# Reading a nanobody interface, one step at a time

A tryptophan on a β-strand is the most distinctive residue of this site on UPF0102 protein Dform_00988. Just before it runs a largely nonpolar loop, and several acidic residues lie around it. Our binder is a nanobody (VHH).

Target sequence: MNKQQTGRLAEVIAREYLEKEGFRIKTTNWRCRESEIDIIAEQNGETVFVEVRAKSSAEFGSPAESVTRCKQEKLIAAAERYVSESADPAMLWRIDFIGIEFTASGPRLDHIPNAVDAIE

Starting binder: EVQLVESGGGLVQPGRSLTLSCAASGFTFSLYVMGWYRQAPGKQRELVAAIRDDATRYADSVKGRFTISRDNAKNSIYLQMNSLRPEDTALYYCAAQDRRPPFTYWGQGTQVTVSS

Computed backbone of the complex, before any changes:
Amino acid sequence: MNKQQTGRLAEVIAREYLEKEGFRIKTTNWRCRESEIDIIAEQNGETVFVEVRAKSSAEFGSPAESVTRCKQEKLIAAAERYVSESADPAMLWRIDFIGIEFTASGPRLDHIPNAVDAIE
Amino acid sequence: EVQLVESGGGLVQPGRSLTLSCAASGFTFSLYVMGWYRQAPGKQRELVAAIRDDATRYADSVKGRFTISRDNAKNSIYLQMNSLRPEDTALYYCAAQDRRPPFTYWGQGTQVTVSS
Repeated sequence: MNKQQTGRLAEVIAREYLEKEGFRIKTTNWRCRESEIDIIAEQNGETVFVEVRAKSSAEFGSPAESVTRCKQEKLIAAAERYVSESADPAMLWRIDFIGIEFTASGPRLDHIPNAVDAIE
Repeated sequence: EVQLVESGGGLVQPGRSLTLSCAASGFTFSLYVMGWYRQAPGKQRELVAAIRDDATRYADSVKGRFTISRDNAKNSIYLQMNSLRPEDTALYYCAAQDRRPPFTYWGQGTQVTVSS
């Protein structure tokens, strides 16, 4: 399975996981001028912007460790644009990471809520 | 330094009312969405109400019973909780979220217990 196919499968797995956990999926693959958000969902009144990352098993690090500061900044900018275009000025939101590791026994999913903090 | 201090929690009987207060310092109110979250034992933290300027947002479970308000002169938000139910029992947190994302400041929480 090539990286493009792996990424698409990871997004499907992530969406199914989020739906099982009670998230309501609002949009997938949302694009703005400079970036893209993999999944936009809602949970318990919050808007949740989800970055999905995948890797094959037996490699170093978790999938979330592959997210660079540059990518984090682009995710923040994209989320900020989505929020500014919203008709809900009281919107509260966060960014989560979902990492998916494809192993011989099947995919393993790791959900990291509030994965990007702007403090500091 | 951003600080959020909640008060007003306590033990109340079902059907009664309670007002929570959150005093804030260290930031400019107009730049933040302010809100109340709650967390019951064994459950995930959930948004109860949010306010920015005149715009408000409520969880479906509290609509019509709870009212969020703000007083910019006092740098405070309030949560008026009417018709309280045992299901409203939770630790209630004040939260402030910068429009420049994404971080949320949290208070220490104030306990609300609704029991007959």

Nothing here is measured: both the structures and the effects on binding are computed predictions. Numbering is sequential along each chain and follows no antibody scheme. Each step mutates the baseline, the best design so far, and is compared with it.

## P102→M

Binder P102, in CDR3, rests against target I76 and W93. What would you expect from methionine here?

Expect roughly unchanged binding, so the baseline stays. M102 keeps the contact with W93 but loses I76, and the binder's framework loses contacts with target Q43 and N44, apparently at little cost.

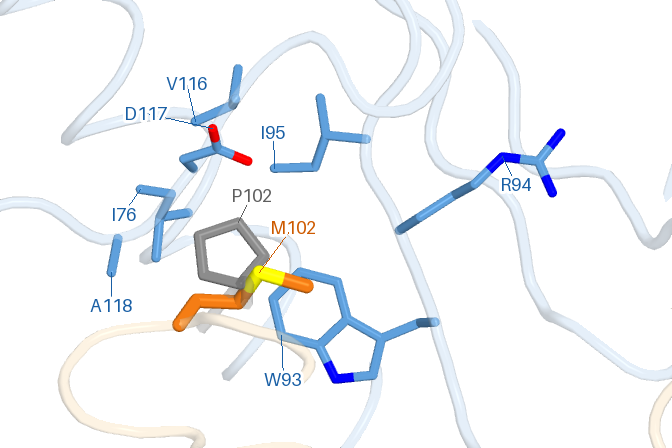
P102→M near target I76, W93 and V116, with the old side chain gray, the new one orange and target residues blue. The close-ups each come from a single predicted structure, whose polar contacts are dashed; only those that persist from model to model count as bonds in the text.

## A55→Y + T56→Y + P102→V

In the binder's CDR2, A55 lies against target P89 and T56 grazes A90, while P102 in CDR3 meets I76 and W93. Can you order this variant without worrying about losing binding?

No, predicted binding drops, and the mutations are discarded. The variant has no reliable modelled pose. Two bulky tyrosines may crowd the target loop, but no mutation can be blamed individually.

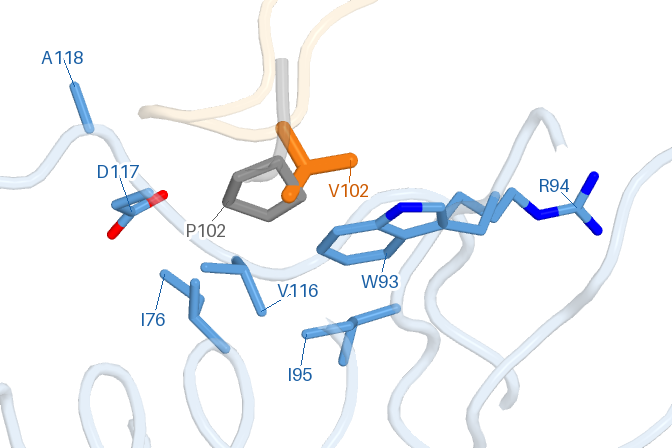
P102→V beside target I76, W93 and A118.

## Q97→G

Binder Q97, in CDR3, presses against target L92 and W93 and hydrogen-bonds to the W93 backbone. Could glycine weaken the interaction?

Yes, it is predicted to weaken it greatly, and Q97 stays. No dependable pose emerges. Glycine has no side chain, so it presumably gives up both the packing and the hydrogen bond.

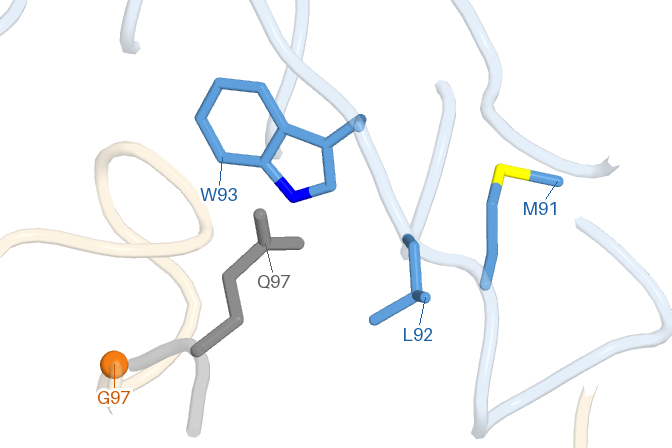
Q97→G beside target M91, L92 and W93.

## R99→K

Binder R99, in CDR3, only brushes target E80 and W93. It is a basic question, but what does lysine do to affinity?

It leaves predicted affinity about where it was, and the baseline stands. K99 just skims W93. Keeping the positive charge at such a peripheral position probably changes little.

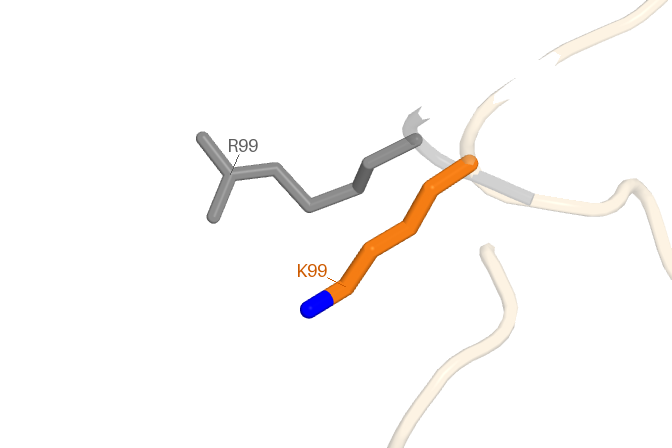
R99→K, with no target residue near enough to draw.

## V33→T

Binder V33, in CDR1, sits against target A90 and L92. Would threonine compromise the binder's hold?

Unlikely: the hold is predicted to tighten, and V33→T enters the baseline. T33 keeps both partners, binder A50 and R52 gain contact with target A90, and binder Q44 loses its hydrogen bond to target Q43. Threonine keeps valine's branched shape while swapping a methyl for a hydroxyl. No new hydrogen bond appears, so the benefit may come from how its neighbors settle against the loop.

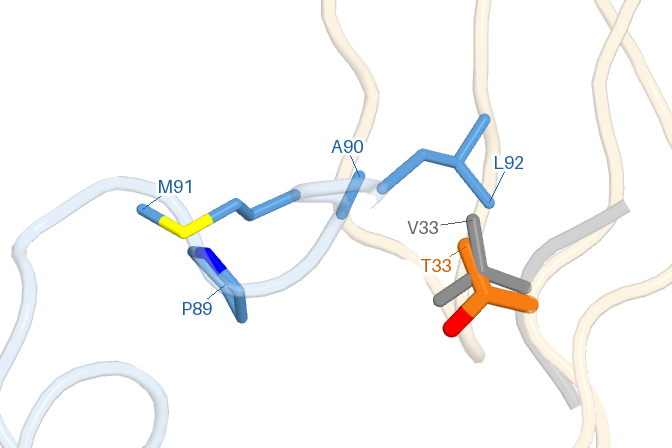
V33→T beside target P89, A90, M91 and L92.

## L31→S

Binder L31, in CDR1, makes no lasting contact with the target. How would you tag the serine variant: better, worse or tie?

A predicted tie, so L31 remains. Serine makes no steady contact either, which probably explains why a smaller, polar side chain matters so little.

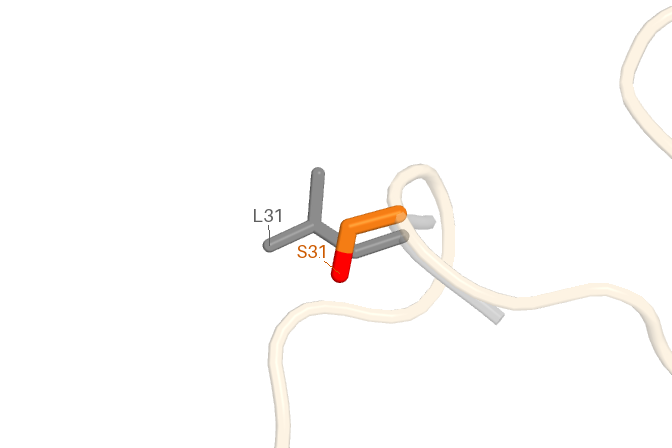
L31→S, with no target residue close enough to show.

## D98→H + F103→L + T104→I

In the binder's CDR3, D98 and T104 have no steady partners, and F103 lightly touches target D117. What would you expect from mutating all three?

Expect stronger binding, and all three join the baseline. I104 now leans on target L92, while H98 and L103 make no lasting contact. Binder R57 gains contact with target A90 but also nears the like-charged K26. Binder T33 and A50 lose their packing with target A90 and L92, respectively. The nonpolar pairing of I104 with L92 is a plausible contributor, though this step cannot separate the mutations.

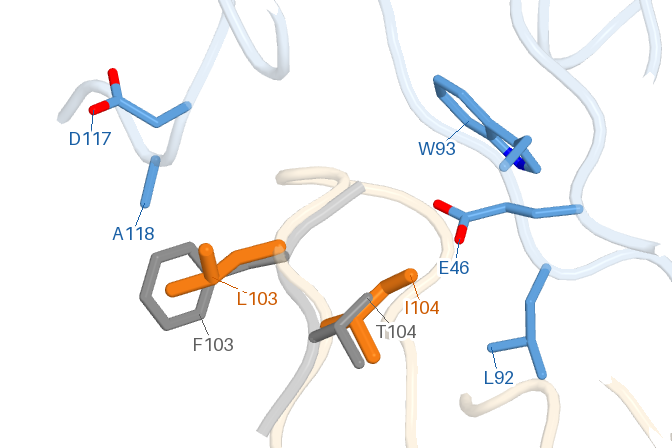
F103→L + T104→I near target L92, W93, D117 and A118.

## Q97→Y

Binder Q97 still lies against target L92 and W93, bonded to the W93 backbone. Can you order tyrosine here without fear of losing binding?

No, predicted binding falls sharply, and the baseline is kept. The variant cannot be placed on the target with confidence. Tyrosine can form hydrogen bonds, but its large, rigid ring probably cannot reproduce the fit of glutamine's slender amide.

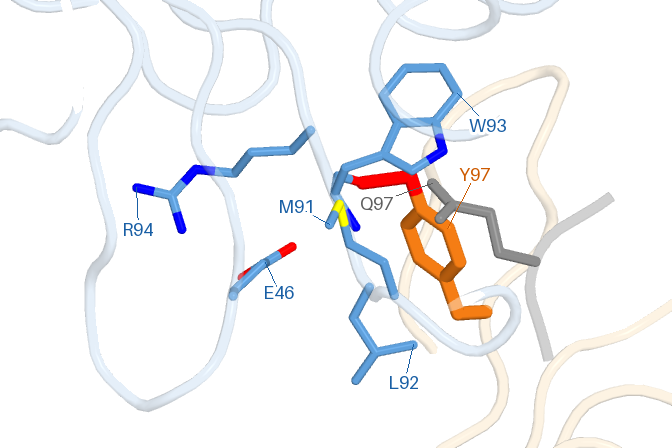
Q97→Y near target M91, L92, W93 and R94.

## R52→F

Binder R52, in CDR2, lies along target P89 and A90. Could phenylalanine weaken the interaction?

Yes, the computed interaction is much weaker, so R52 stays. F52 touches the same residues, and some packing is gained elsewhere. However, binder Q44 and L47 lose their hydrogen bonds to target N44, and binder A50 leaves target A90. The ring may shift the whole binder, preserving local contacts at the framework's expense.

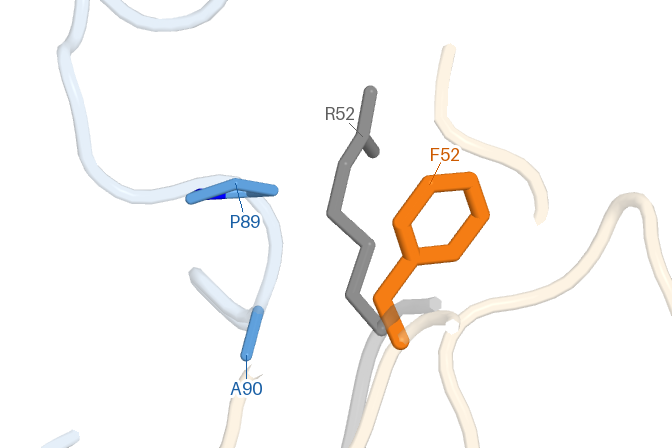
R52→F beside target P89 and A90, with the old binder laid onto the new pose.

## I104→T

Binder I104, in CDR3, contacts target L92. What does restoring threonine do to affinity?

It reduces predicted affinity, so I104 is retained. T104 has no steady partner, and gains in packing by binder T33, Y37 and L47 do not compensate. This reversal isolates isoleucine as useful in this baseline, probably because its larger nonpolar side chain suits L92.

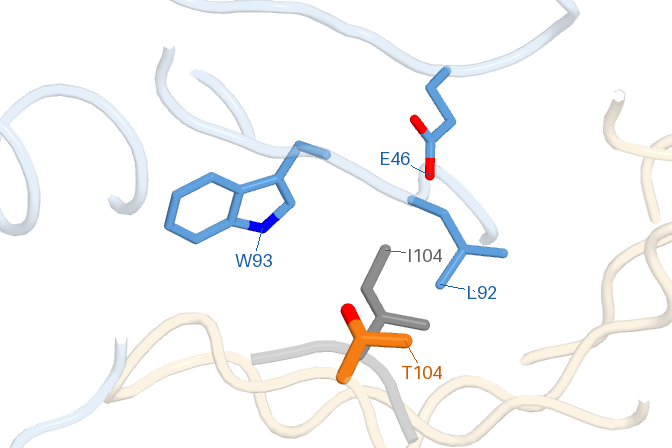
I104→T near target E46, L92 and W93.

## T33→I + Q97→G + I104→T

Binder T33 now only grazes target M91 and L92, Q97 holds L92 and W93, and I104 meets L92. Would these mutations together compromise the hold?

Yes, severely in the prediction, and none is kept. There is no trustworthy pose to inspect. Q97→G and I104→T each hurt alone, which could account for the result, so the effect of T33→I remains unknown.

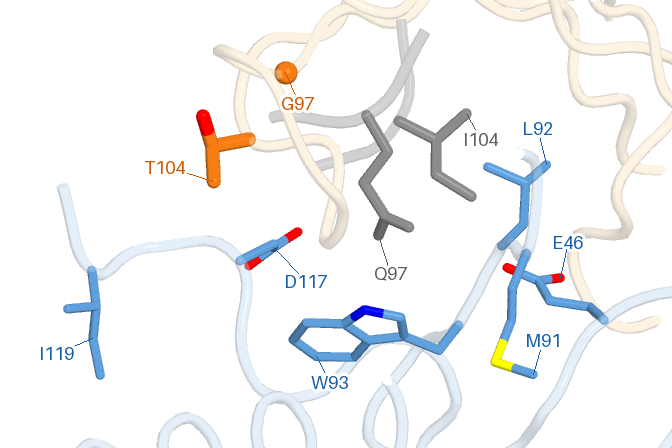
Q97→G + I104→T near target M91, L92 and W93.

## P101→S

Binder P101, in CDR3, rests on target A118. Is the serine variant better, worse or a tie?

Better, by prediction, and it becomes the baseline. S101 only brushes target W93 and A118, but binder P102 gains contacts with V116 and A118, and binder R52 forms a salt bridge with target E80. Binder I104 loses its packing with L92. Removing proline's backbone constraint may let CDR3 settle differently, so the gains appear at other residues.

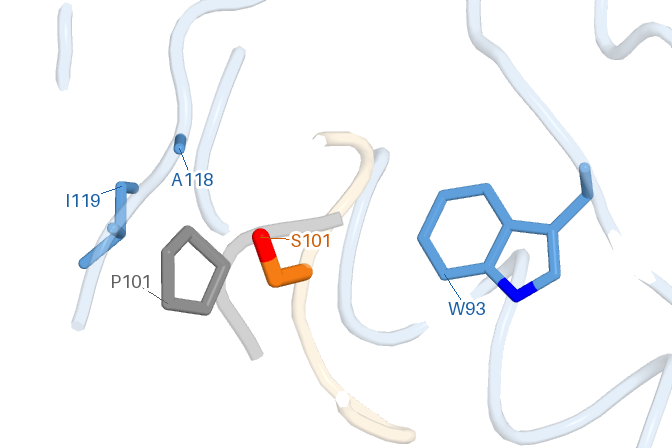
P101→S near target W93, A118 and I119.

## R52→P

Binder R52 now pairs with target E80 as well as touching P89 and A90. What would you expect from proline?

Expect much weaker binding, leaving the baseline unchanged. P52 keeps only A90. Binder Y37 loses its hydrogen bond to target E46 and binder A55 leaves target P89, although binder I104 regains L92. Proline lacks arginine's charge and reach and may also distort CDR2.

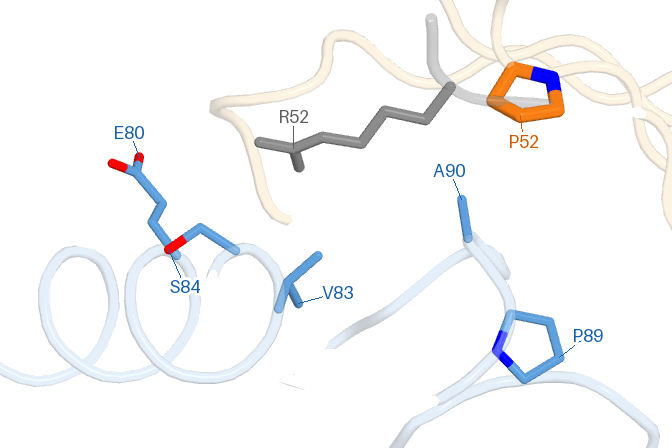
R52→P near target E80, V83, P89 and A90.

## R57→P + A95→V + Y105→W

Binder R57, in CDR2, forms a salt bridge with target D88, hydrogen-bonds to the backbone of D88 and A90, and touches M91, with K26 nearby. In CDR3, A95 and Y105 skim target L92 and E120, respectively. Can you order this trio without risking binding?

No, predicted binding drops steeply, and the trio is set aside. P57 touches target P89 and M91 but makes none of those polar bonds, and binder R52 loses its bridge to E80. V95 still grazes L92, while W105 has no steady contact. Losing R57 is the likeliest cause, though it is not tested alone.

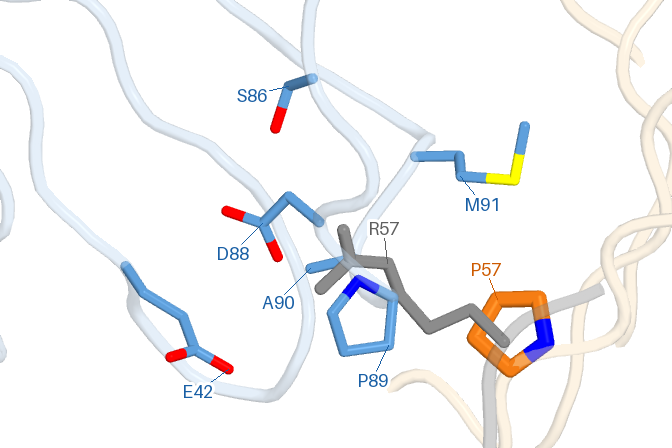
R57→P near target D88, P89, A90 and M91.

## Q97→Y with S101 in place

In the baseline carrying S101, binder Q97 keeps its contacts with target L92 and W93, including the backbone hydrogen bond. Could tyrosine weaken the interaction in this setting?

Yes, the predicted loss is again large, and Q97 stays. Once more no reliable pose emerges, suggesting that the change at binder position 101 does not make room for the ring.

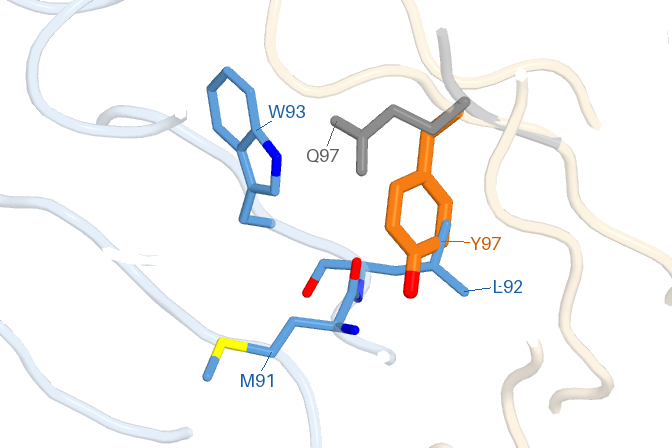
Q97→Y beside target M91, L92 and W93, with the variant laid onto the earlier design's pose.

## A55→F

Binder A55, in CDR2, touches target P89. What does phenylalanine do to affinity here?

It leaves computed affinity about the same, so A55 remains. F55 also meets P89, and its extra bulk seems to be accommodated without finding another partner.

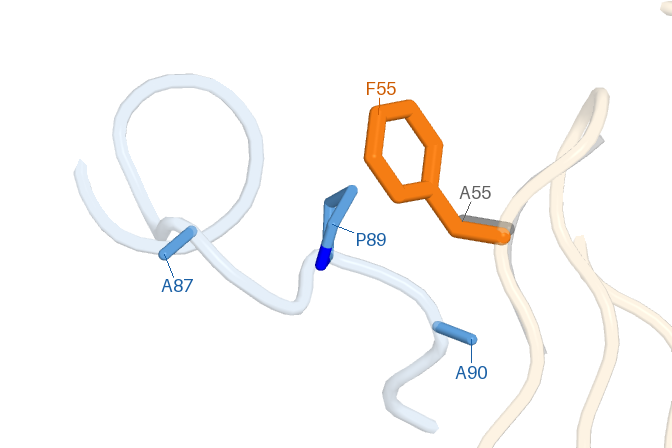
A55→F near target A87, P89 and A90.

## R100→M

Binder R100, in CDR3, makes glancing contact with target I76 and E80. Would methionine compromise the hold?

Unlikely: the modelled hold stays about the same, as does the baseline. M100 settles against E80. The arginine forms no salt bridge there, which may be why its charge is dispensable.

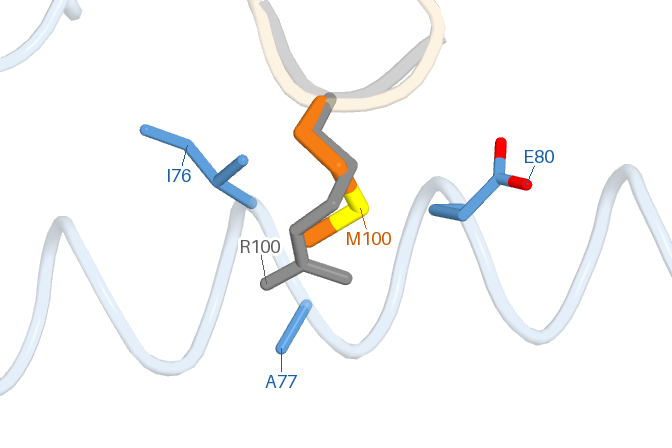
R100→M near target I76, A77 and E80.

## V33→T + D98→H + P101→S + F103→L + T104→I

The best design carries these five mutations and is predicted to bind far better than the starting nanobody.

Final binder: EVQLVESGGGLVQPGRSLTLSCAASGFTFSLYTMGWYRQAPGKQRELVAAIRDDATRYADSVKGRFTISRDNAKNSIYLQMNSLRPEDTALYYCAAQHRRSPLIYWGQGTQVTVSS

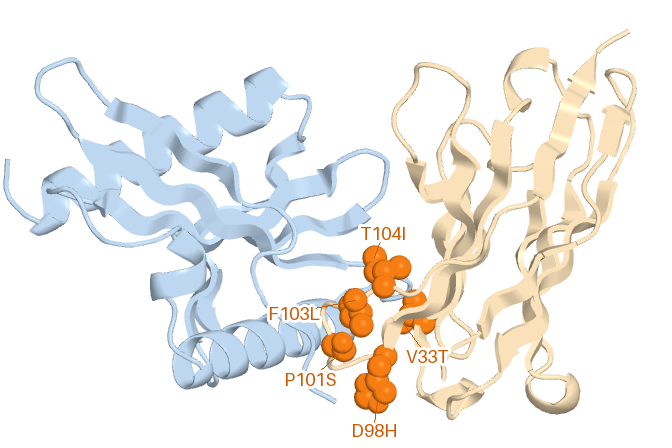
The final complex, with the target pale blue, the binder pale orange and side chains that differ from the start as orange spheres.

What does this target want? The predictions favor glutamine at binder position 97, fitting against target L92 and W93 and bonding to the W93 backbone. They favor arginine at 52, which lies along target P89 and A90 and can reach E80, and probably arginine at 57, which engages D88 and the loop backbone. The binder's framework also takes part, though it is never mutated: Y37 hydrogen-bonds to target E46, and Q44 and L47 to target N44.

Around that core, the predictions prefer threonine to valine at binder position 33 and serine to proline at 101. Isoleucine beats threonine at 104 where tested, although its contact with target L92 does not persist in the final design. Binder positions 31, 55, 99, 100 and 102 tolerate the single mutations tried, without gain. The predictions argue against glycine or tyrosine at 97, against phenylalanine or proline at 52 and, less certainly, against proline at 57.